Designing a minibinder against isochorismatase from Picrophilus torridus

The target is an isochorismatase from Picrophilus torridus, or possibly one domain of that protein. Its binding site is a surface of helices and loops that mixes nonpolar and charged side chains.

Target sequence: MRYPGVEKSIIIFINNDMEFFNNIFSKMEIIMALDYINHFVEKYKIPVISTRRPINYSTSNPELMEFKMEVDKRRLMGKVPESPMDKKFADDFTLKRLTGDDYSVFKEDIFYKTNLDKIIKEQNKIDLLLCGFFTDTDVFISAVSAYIKEFNVYIISDATSTYSERLYFQSLEMLSYFGTVIDTRDMEKYF

The starting binder has 63 residues and three helices: MDDDLYDDLDEFYRAMYEARESGDRDAFLRFAELFAEFFNADSGEDARAALRLFRRSKRKSRR

In silico complex, binder last:
């Protein structure tokens, strides 16, 4: 297993936004992971950036729109029902969300027509610790793009989520081929 | 092989999964690049071009 270097690491929380958080199946696990990541970031002074996009956007690319519609259908089939605890989790997310530089992006791929790859490389960061929403689209596609750009890709598995547990595990398996899956319970061990 | 991982994914995800399972890193990278081109295309024409290249590359990798 490859370990990220503290001096070369940056954490990227994709779609650090209540609208995305409200759609995930593992709200409590995300809250617990945020507690640890906040402690870890403070202790080791690891930079954090956040990205955001509209959760729904239109595209003139009909093949991409068809793909997105199929993904959306599968998401709805597996979506977890609302819980009485959802309001508490939303309040906790607001309180505990990571703070750092915030970037508006255009699509699921955070690198599409942005300067993020240049900004990260100019800080001498090569180890990208990806977390946030949604595991099977934004996180996955951004991880592919990062890998192509020759970053070392790490996925903080308990700090990412999507609509359903099935989509989450399927995408993590694919991510493990070119990235390193880690979790918050052993983050100090990884550094 | 049952490609359950691909039940929720299109041709690209299946090709990347198969390249992973076969240990073909060069094919995986080619498919990943074409996936990124397809997903980030600005027009239907560019998306179709990426799909044609992907399908051509997929046929060649089976040799």
């Amino acid at each position: 297993m490859r370990y990220p270097g503290v001096e070369k690491s940056i954490i990227i929380f994709i779609n650090n936004d209540m609208e995305f958080f409200n759609n995930i199946f593992s709200k409590m696990e995300i809250i617990m992971a945020l507690d640890y990541i906040n402690h870890f970031v403070e202790k080791y002074k690891i930079p954090v950036i956040s990205t955001r996009r509209p959760i729904n956007y239109s595209t003139s690319n009909p093949e991409l729109m068809e793909f997105k519609m199929e993904v959306d259908k599968r998401r709805l089939m597996g979506k977890v029902p609302e819980s009485p605890m959802d309001k508490k989790f939303a309040d906790d997310f607001t309180l505990k969300r990571l703070t750092g530089d915030d970037y508006s992006v255009f699509k699921e791929d955070i690198f599409y027509k942005t300067n993020l790859d240049k900004i990260i490389k100019e800080q001498n960061k090569i180890d990208l610790l990806l977390c946030g929403f949604f595991t099977d689209t934004d996180v996955f596609i951004s991880a592919v793009s990062a890998y192509i750009k020759e970053f070392n890709v790490y996925i903080i598995s308990d700090a990412t989520s999507t609509y359903s547990e099935r989509l989450y595990f399927q995408s993590l398996e694919m991510l493990s081929y070119f990235g390193t899956v880690i979790d918050t319970r052993d983050m100090e061990k990884y550094f | 092989m049952d490609d359950d991982l691909y039940d929720d994914l299109d041709e690209f995800y299946r090709a990347m999964y198969e390249a992973r399972e076969s240990g073909d890193r060069d094919a995986f990278l080619r498919f990943a690049e074409l996936f990124a081109e397809f997903f980030n295309a600005d027009s239907g024409e560019d998306a179709r071009a990426a799909l044609r290249l992907f399908r051509r590359s997929k046929r060649k990798s089976r040799r």

Nothing here has been tested at the bench, so all structures and all effects on binding are computed predictions. Every edit is made in the binder, and each variant is built from and compared with the working design, the best one found up to that point.

Variant 1. Asn40Tyr + Ala47Arg is predicted to weaken binding greatly. Binder Asn40, in helix 2, hydrogen-bonds to target Lys107 and Asp109 and rests against Tyr112, while binder Ala47, in helix 3, touches target Glu63. The variant cannot be placed reliably on the target, so its contacts are unknown. Both new side chains are larger and may not fit, but either could be responsible. The starting binder remains the working design.

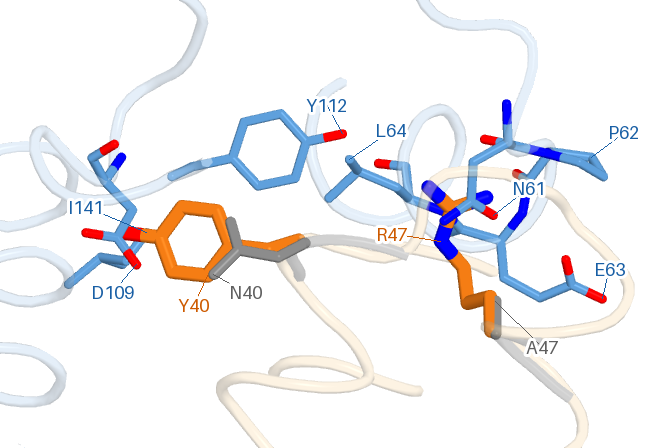
Asn40Tyr + Ala47Arg laid onto the earlier pose near target Glu63, Asp109 and Tyr112, with old side chains gray, new ones orange and target residues blue. Throughout, dashed lines are the polar contacts of just the one model drawn; a bond that most other predictions lack is treated as absent in the text.

Variant 2. Carrying Arg20Phe, the binder is predicted to bind better than the working design. The arginine in helix 1 lies against target Tyr177, whereas the phenylalanine also reaches Glu173 and Met174. An aromatic ring plausibly covers this partly nonpolar patch better than a flexible, charged chain. The pose shifts too, bringing binder Tyr13 against target Leu167 and Met174, so the benefit may not be wholly local. The edit is kept.

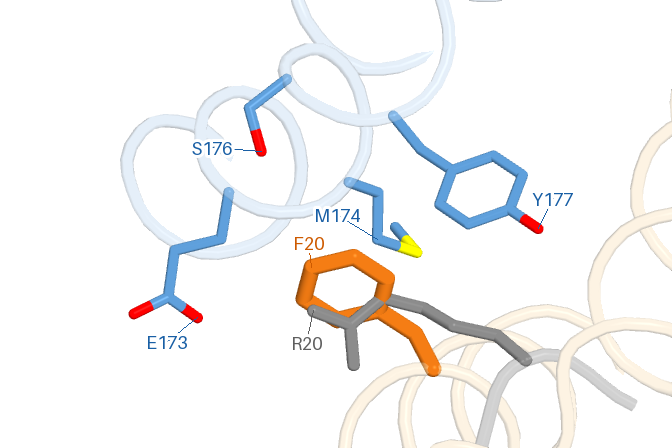
Arg20Phe beside target Glu173, Met174 and Tyr177.

Variant 3. Asp42Glu is likely a setback for predicted binding. From the loop after helix 2, binder Asp42 forms salt bridges with target Lys107 and Lys113 and a hydrogen bond with Tyr112. Glutamate keeps the Tyr112 and Lys113 interactions and gains a backbone hydrogen bond to target Ser60, but loses the Lys107 bridge. The charge is unchanged, which suggests that the shorter side chain sits better between the lysines. Asp42 stays.

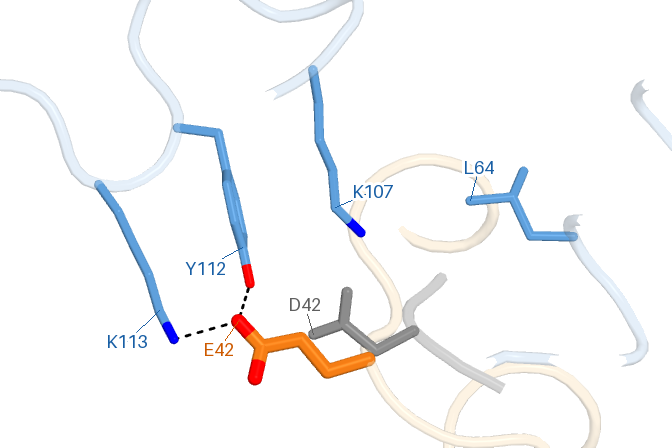
Asp42Glu among target Lys107, Tyr112 and Lys113.

Variant 4. With Ala32Val, the predicted verdict is improved binding. The alanine in helix 2 already touches target Phe140 and Phe178, and valine extends the contact to Val144. Its added methyl groups probably fill spare room in this hydrophobic patch. Val32 joins the working design.

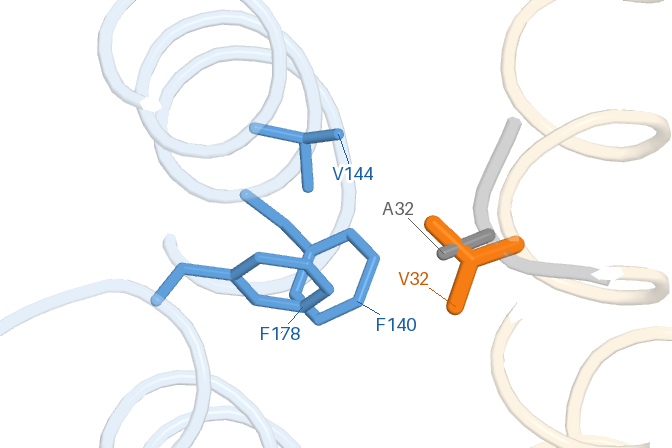
Ala32Val with target Phe140, Val144 and Phe178.

Variant 5. Carrying Met1Leu + Met16Ile + Phe20Trp + Phe28Leu, the binder is expected to bind far less well. Binder residue 16 moves from target Phe140 to Met174, and residue 20 from Glu173 and Met174 to Tyr177. Phe28 nestles against target Met174, Tyr177 and Phe178, but its replacement only grazes Tyr147 and Tyr177. Leu1 likewise makes only glancing contact. The nonpolar face seems to have slipped out of register, although no single edit can be blamed. None is kept.

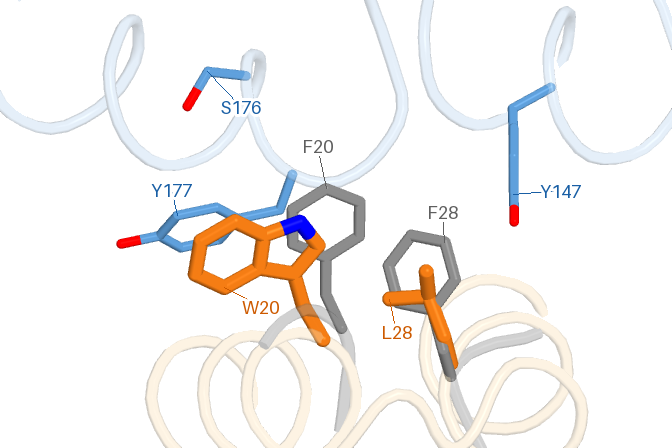
Phe20Trp + Phe28Leu near target Tyr147, Ser176 and Tyr177, with the old binder laid onto the new pose.

Variant 6. Met1Gly is likely a wash, with predicted binding about the same. The binder's terminal methionine lies against target Glu66 and Glu70, while glycine makes no lasting contact. A nonpolar chain end beside acidic residues evidently contributes little. The working design is unchanged.

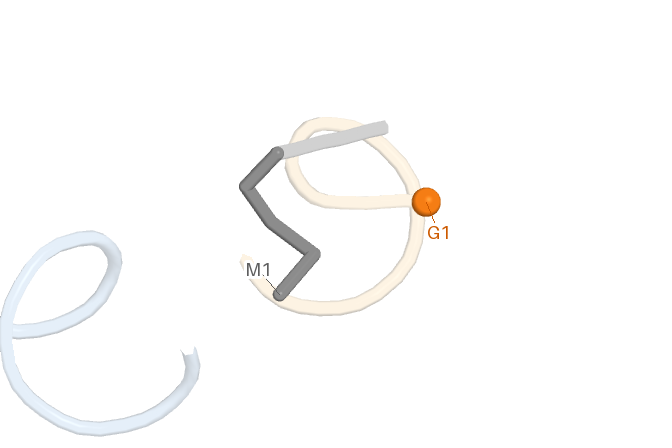
Met1Gly, with the old binder laid onto the new pose and no target residue close enough to draw.

Variant 7. For Met1Asp + Tyr17Arg, the computed verdict is worsened binding. Asp1 loses touch with the target, as glycine did harmlessly, so suspicion falls mainly on position 17. There, in helix 1, tyrosine covers target Gln170, Glu173 and Met174 and hydrogen-bonds to Glu173. Arginine retains only Gln170 and forms no salt bridge with the glutamate. Binder Tyr13 also loses its hydrogen bond to the backbone of target Ser171. Both edits are dropped.

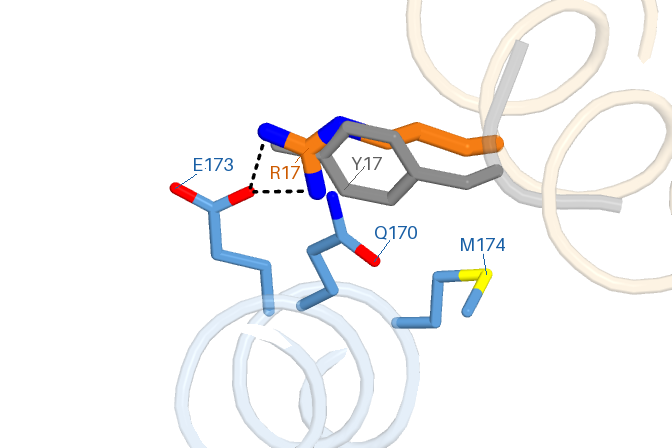
Tyr17Arg beside target Gln170, Glu173 and Met174.

Variant 8. Carrying Met16Glu + Phe28Tyr, the binder is severely impaired in predicted binding. Binder Met16 normally meets target Phe140, and Phe28 meets Met174, Tyr177 and Phe178. No dependable pose emerges for the variant. Placing a charge and a hydroxyl against these largely nonpolar groups could cost hydration without supplying new partners, but the two effects cannot be separated. Neither edit is kept.

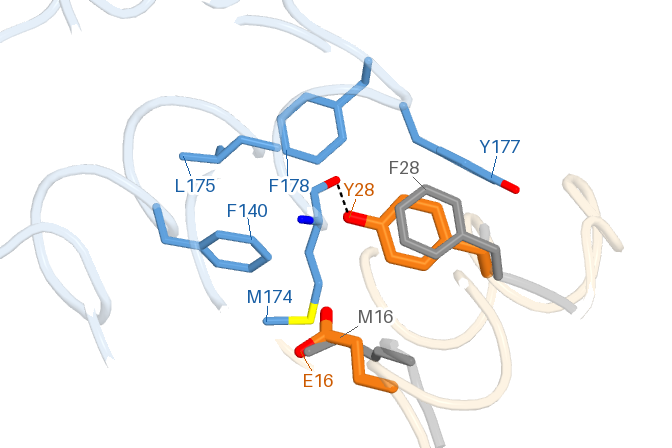
Met16Glu + Phe28Tyr near target Phe140, Met174, Tyr177 and Phe178.

Variant 9. Asp8Ala + Phe20Tyr + Phe39Tyr + Asp42Glu is a major setback in the prediction. Binder position 8 has no steady contact before or after, and Tyr20 keeps the partners of Phe20. Near the end of helix 2, Tyr39 still touches target Glu108 and Ile141 but lets go of Val71 and Thr137. Glu42 again loses the bridge to target Lys107. That edit was unfavorable alone and probably explains part of the decline, with position 39 another candidate. The set is discarded.

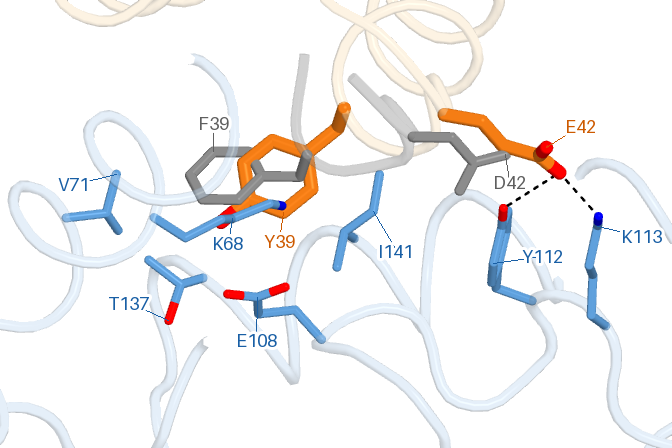
Phe39Tyr + Asp42Glu among target Val71, Glu108, Tyr112, Lys113, Thr137 and Ile141.

Variant 10. With Phe28Leu + Leu29Gln, modelled binding worsens. Leucine at binder position 28 this time reaches the same target residues as phenylalanine: Met174, Tyr177 and Phe178. Next door, Gln29 keeps Phe178 but gives up Tyr177, and binder Arg25 loses its hydrogen bond to that tyrosine. Thinner coverage of the target's aromatic rings is a reasonable explanation, though either edit could cause it. The working design stands.

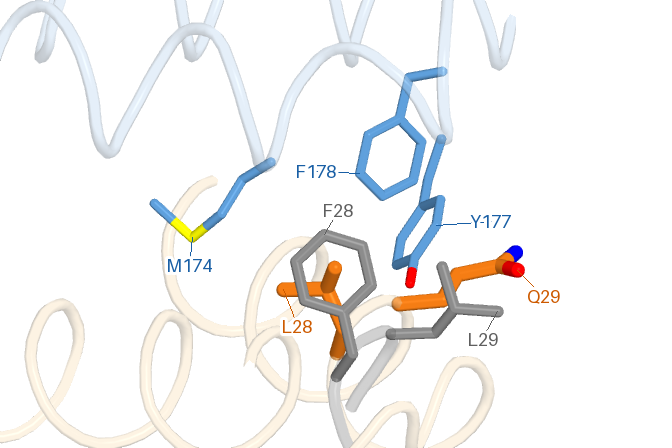
Phe28Leu + Leu29Gln against target Met174, Tyr177 and Phe178.

Variant 11. Carrying Asp8Ala + Leu9Tyr + Glu21Arg + Leu29Arg, the binder is predicted to bind more strongly. In helix 1, Leu9 only brushes target Val71, whereas Tyr9 reaches Thr137 and hydrogen-bonds to Arg75 and Asp136. At binder position 21, a like-charge encounter with target Glu173 becomes a salt bridge. Arg29 keeps contact with target Tyr177 but not Phe178, and Ala8 stays clear of the target. The new polar pairings are plausible sources of the gain, but neither is tested alone. All four edits are carried forward.

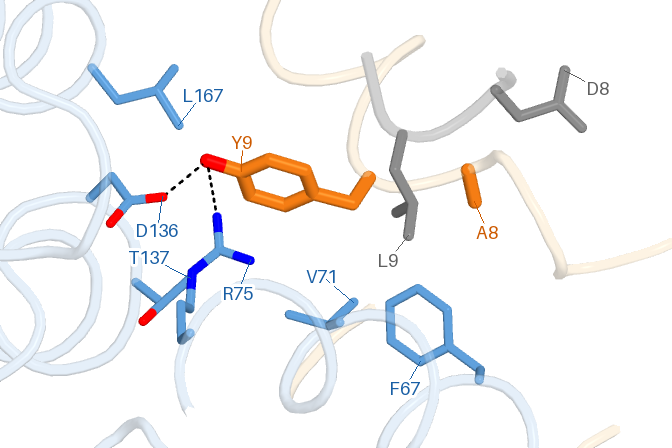
Asp8Ala + Leu9Tyr near target Val71, Arg75, Asp136 and Thr137.

Variant 12. Arg29His + Asp42Asn is expected to be a step backward. Histidine at binder position 29 hardly reaches target Tyr177, against which the arginine lies. Asn42 hydrogen-bonds to target Lys107 and Tyr112 but, being neutral, cannot form the salt bridges to Lys107 and Lys113. Lost charge pairing and lost packing may both matter. Neither edit is retained.

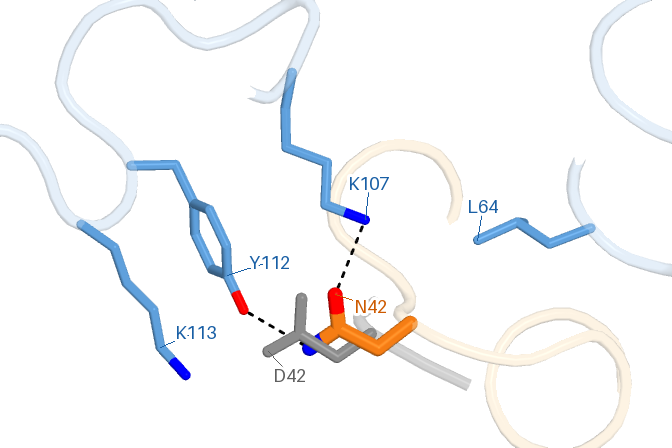
Asp42Asn among target Lys107, Tyr112 and Lys113.

Variant 13. For Phe39Tyr alone, the predicted verdict is much worse binding. The ring still meets target Phe67, Glu108 and Ile141, and the tyrosine even adds contact with Leu64 and a hydrogen bond to Glu108. However, its backbone hydrogen bond switches from target Lys68 to Lys107, and binder Tyr13 loses its bonds to the backbone of target Leu167 and Ser171. Accommodating the hydroxyl seems to disturb the fit elsewhere, so a local gain in contacts can mislead. Phe39 stays.

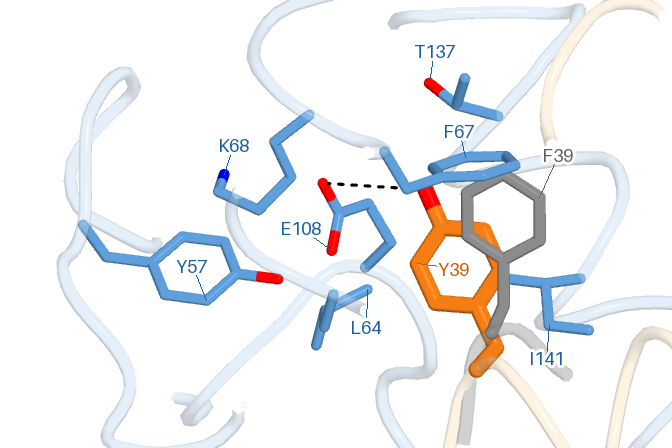
Phe39Tyr surrounded by target Leu64, Phe67, Lys68, Glu108 and Ile141.

Variant 14. Carrying Ala36Val + Ser57Ile, the binder improves in predicted binding. Ala36, one turn along helix 2 from Val32, scarcely touches target Ile141, while valine fits against both Ile141 and Val144. Binder position 57, in helix 3, has no steady target contact in either form. Better hydrophobic filling at position 36 is the likelier cause, although an indirect effect of Ile57 cannot be excluded. Both edits enter the working design.

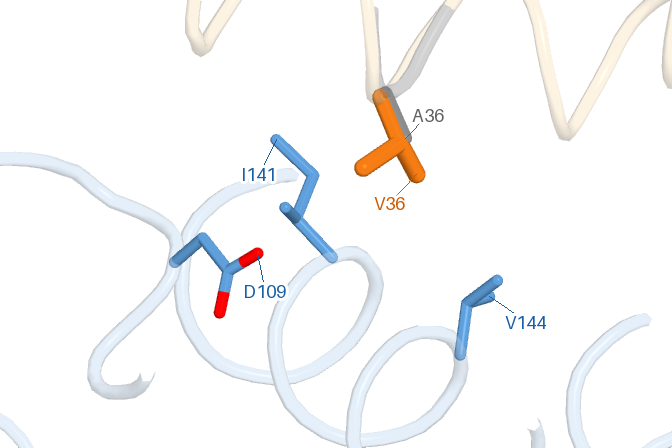
Ala36Val near target Asp109, Ile141 and Val144.

Variant 15. Ala27Leu is likely neutral for predicted binding. This binder position also lies in helix 2, but neither side chain makes lasting contact with the target. Extra nonpolar bulk presumably does little without a surface to meet. The edit is not adopted.

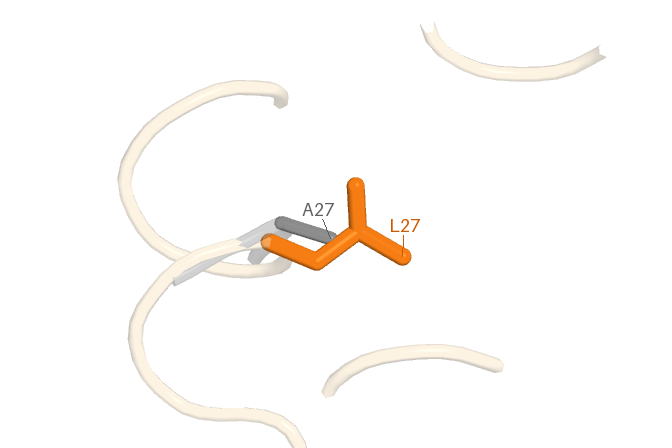
Ala27Leu, with no target residue close enough to draw.

Variant 16. With Asp7Gly, computed binding holds steady. The aspartate, in the loop before helix 1, has no persistent target partner, and glycine only skims target Glu70. Binder Phe39 gains contact with target Thr137, while Tyr9 loses its hold on Arg75. These changes may offset each other or simply matter little. Asp7 remains.

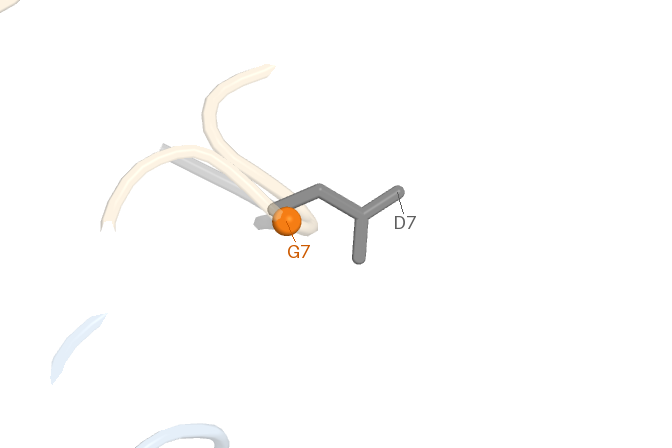
Asp7Gly, with no target residue close enough to draw.

Variant 17. Carrying Tyr9Arg + Phe39Ile, the binder is predicted to bind less well. Arg9 gains a salt bridge with target Glu108, but gives up the tyrosine's hydrogen bonds to Arg75 and Asp136 and brings positive charge close to Arg75. Ile39 keeps target Glu108 and Ile141 but loses Phe67, Val71 and the backbone bond to Lys68. Binder Tyr13 again leaves the backbone of target Leu167 and Ser171. Charge repulsion and the missing rings could each contribute, and both edits are rejected.

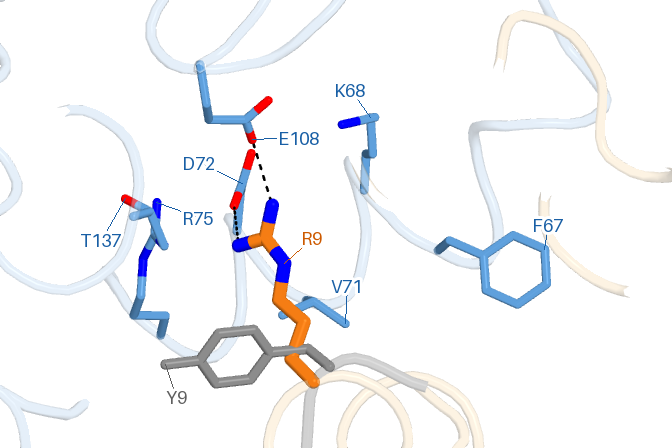
Tyr9Arg near target Val71, Arg75, Glu108 and Thr137.

The best design overall is variant 14, which carries Asp8Ala + Leu9Tyr + Arg20Phe + Glu21Arg + Leu29Arg + Ala32Val + Ala36Val + Ser57Ile. It is predicted to bind far better than the starting binder, and its interface is modelled with confidence.

Final sequence: MDDDLYDAYDEFYRAMYEAFRSGDRDAFRRFVELFVEFFNADSGEDARAALRLFRRIKRKSRR

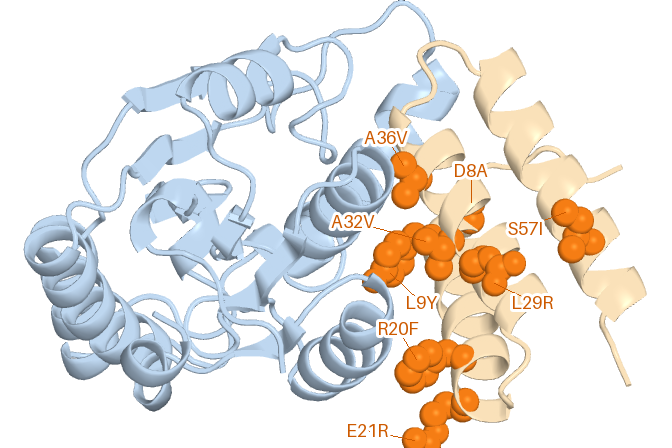
The final complex, with the target pale blue, the binder pale orange and side chains that differ from the start shown as orange spheres.

The predictions favor a nonpolar binder face covering target Phe140, Ile141, Val144, Met174 and Phe178. Binder Met16, Phe20, Phe28 and Phe35 supply large hydrophobic side chains, and valines fill the smaller spaces at 32 and 36. Single edits support phenylalanine over arginine at 20 and valine over alanine at 32. Position 39, beside target Phe67 and Ile141, favors phenylalanine over tyrosine.

Around this core, the predictions favor polar groups of the right reach and charge. Binder tyrosines combine packing with hydrogen bonding: Tyr9 at target Arg75 and Asp136, Tyr13 at Leu167 and Ser171, and Tyr17 at Glu173. Binder Arg29 meets target Tyr177, Asn40 pairs with Asp109, and the short, acidic Asp42 bridges Lys107 and Lys113. The evidence for Arg21 is weaker, since it arrives with other edits and its salt bridge is absent from the final model.

The changes to avoid are a hydroxyl at binder position 39, a longer acid at 42, and anything that pulls Tyr13 from its hydrogen bonds, a recurring feature of poorer variants. Combined edits also argue, less directly, against polar groups at 16 and 28, a smaller side chain at 28, arginine at 9 or 17, a neutral residue at 42, and added bulk at 40 and 47. The single edits at peripheral positions 1, 7 and 27 make little difference to predicted binding.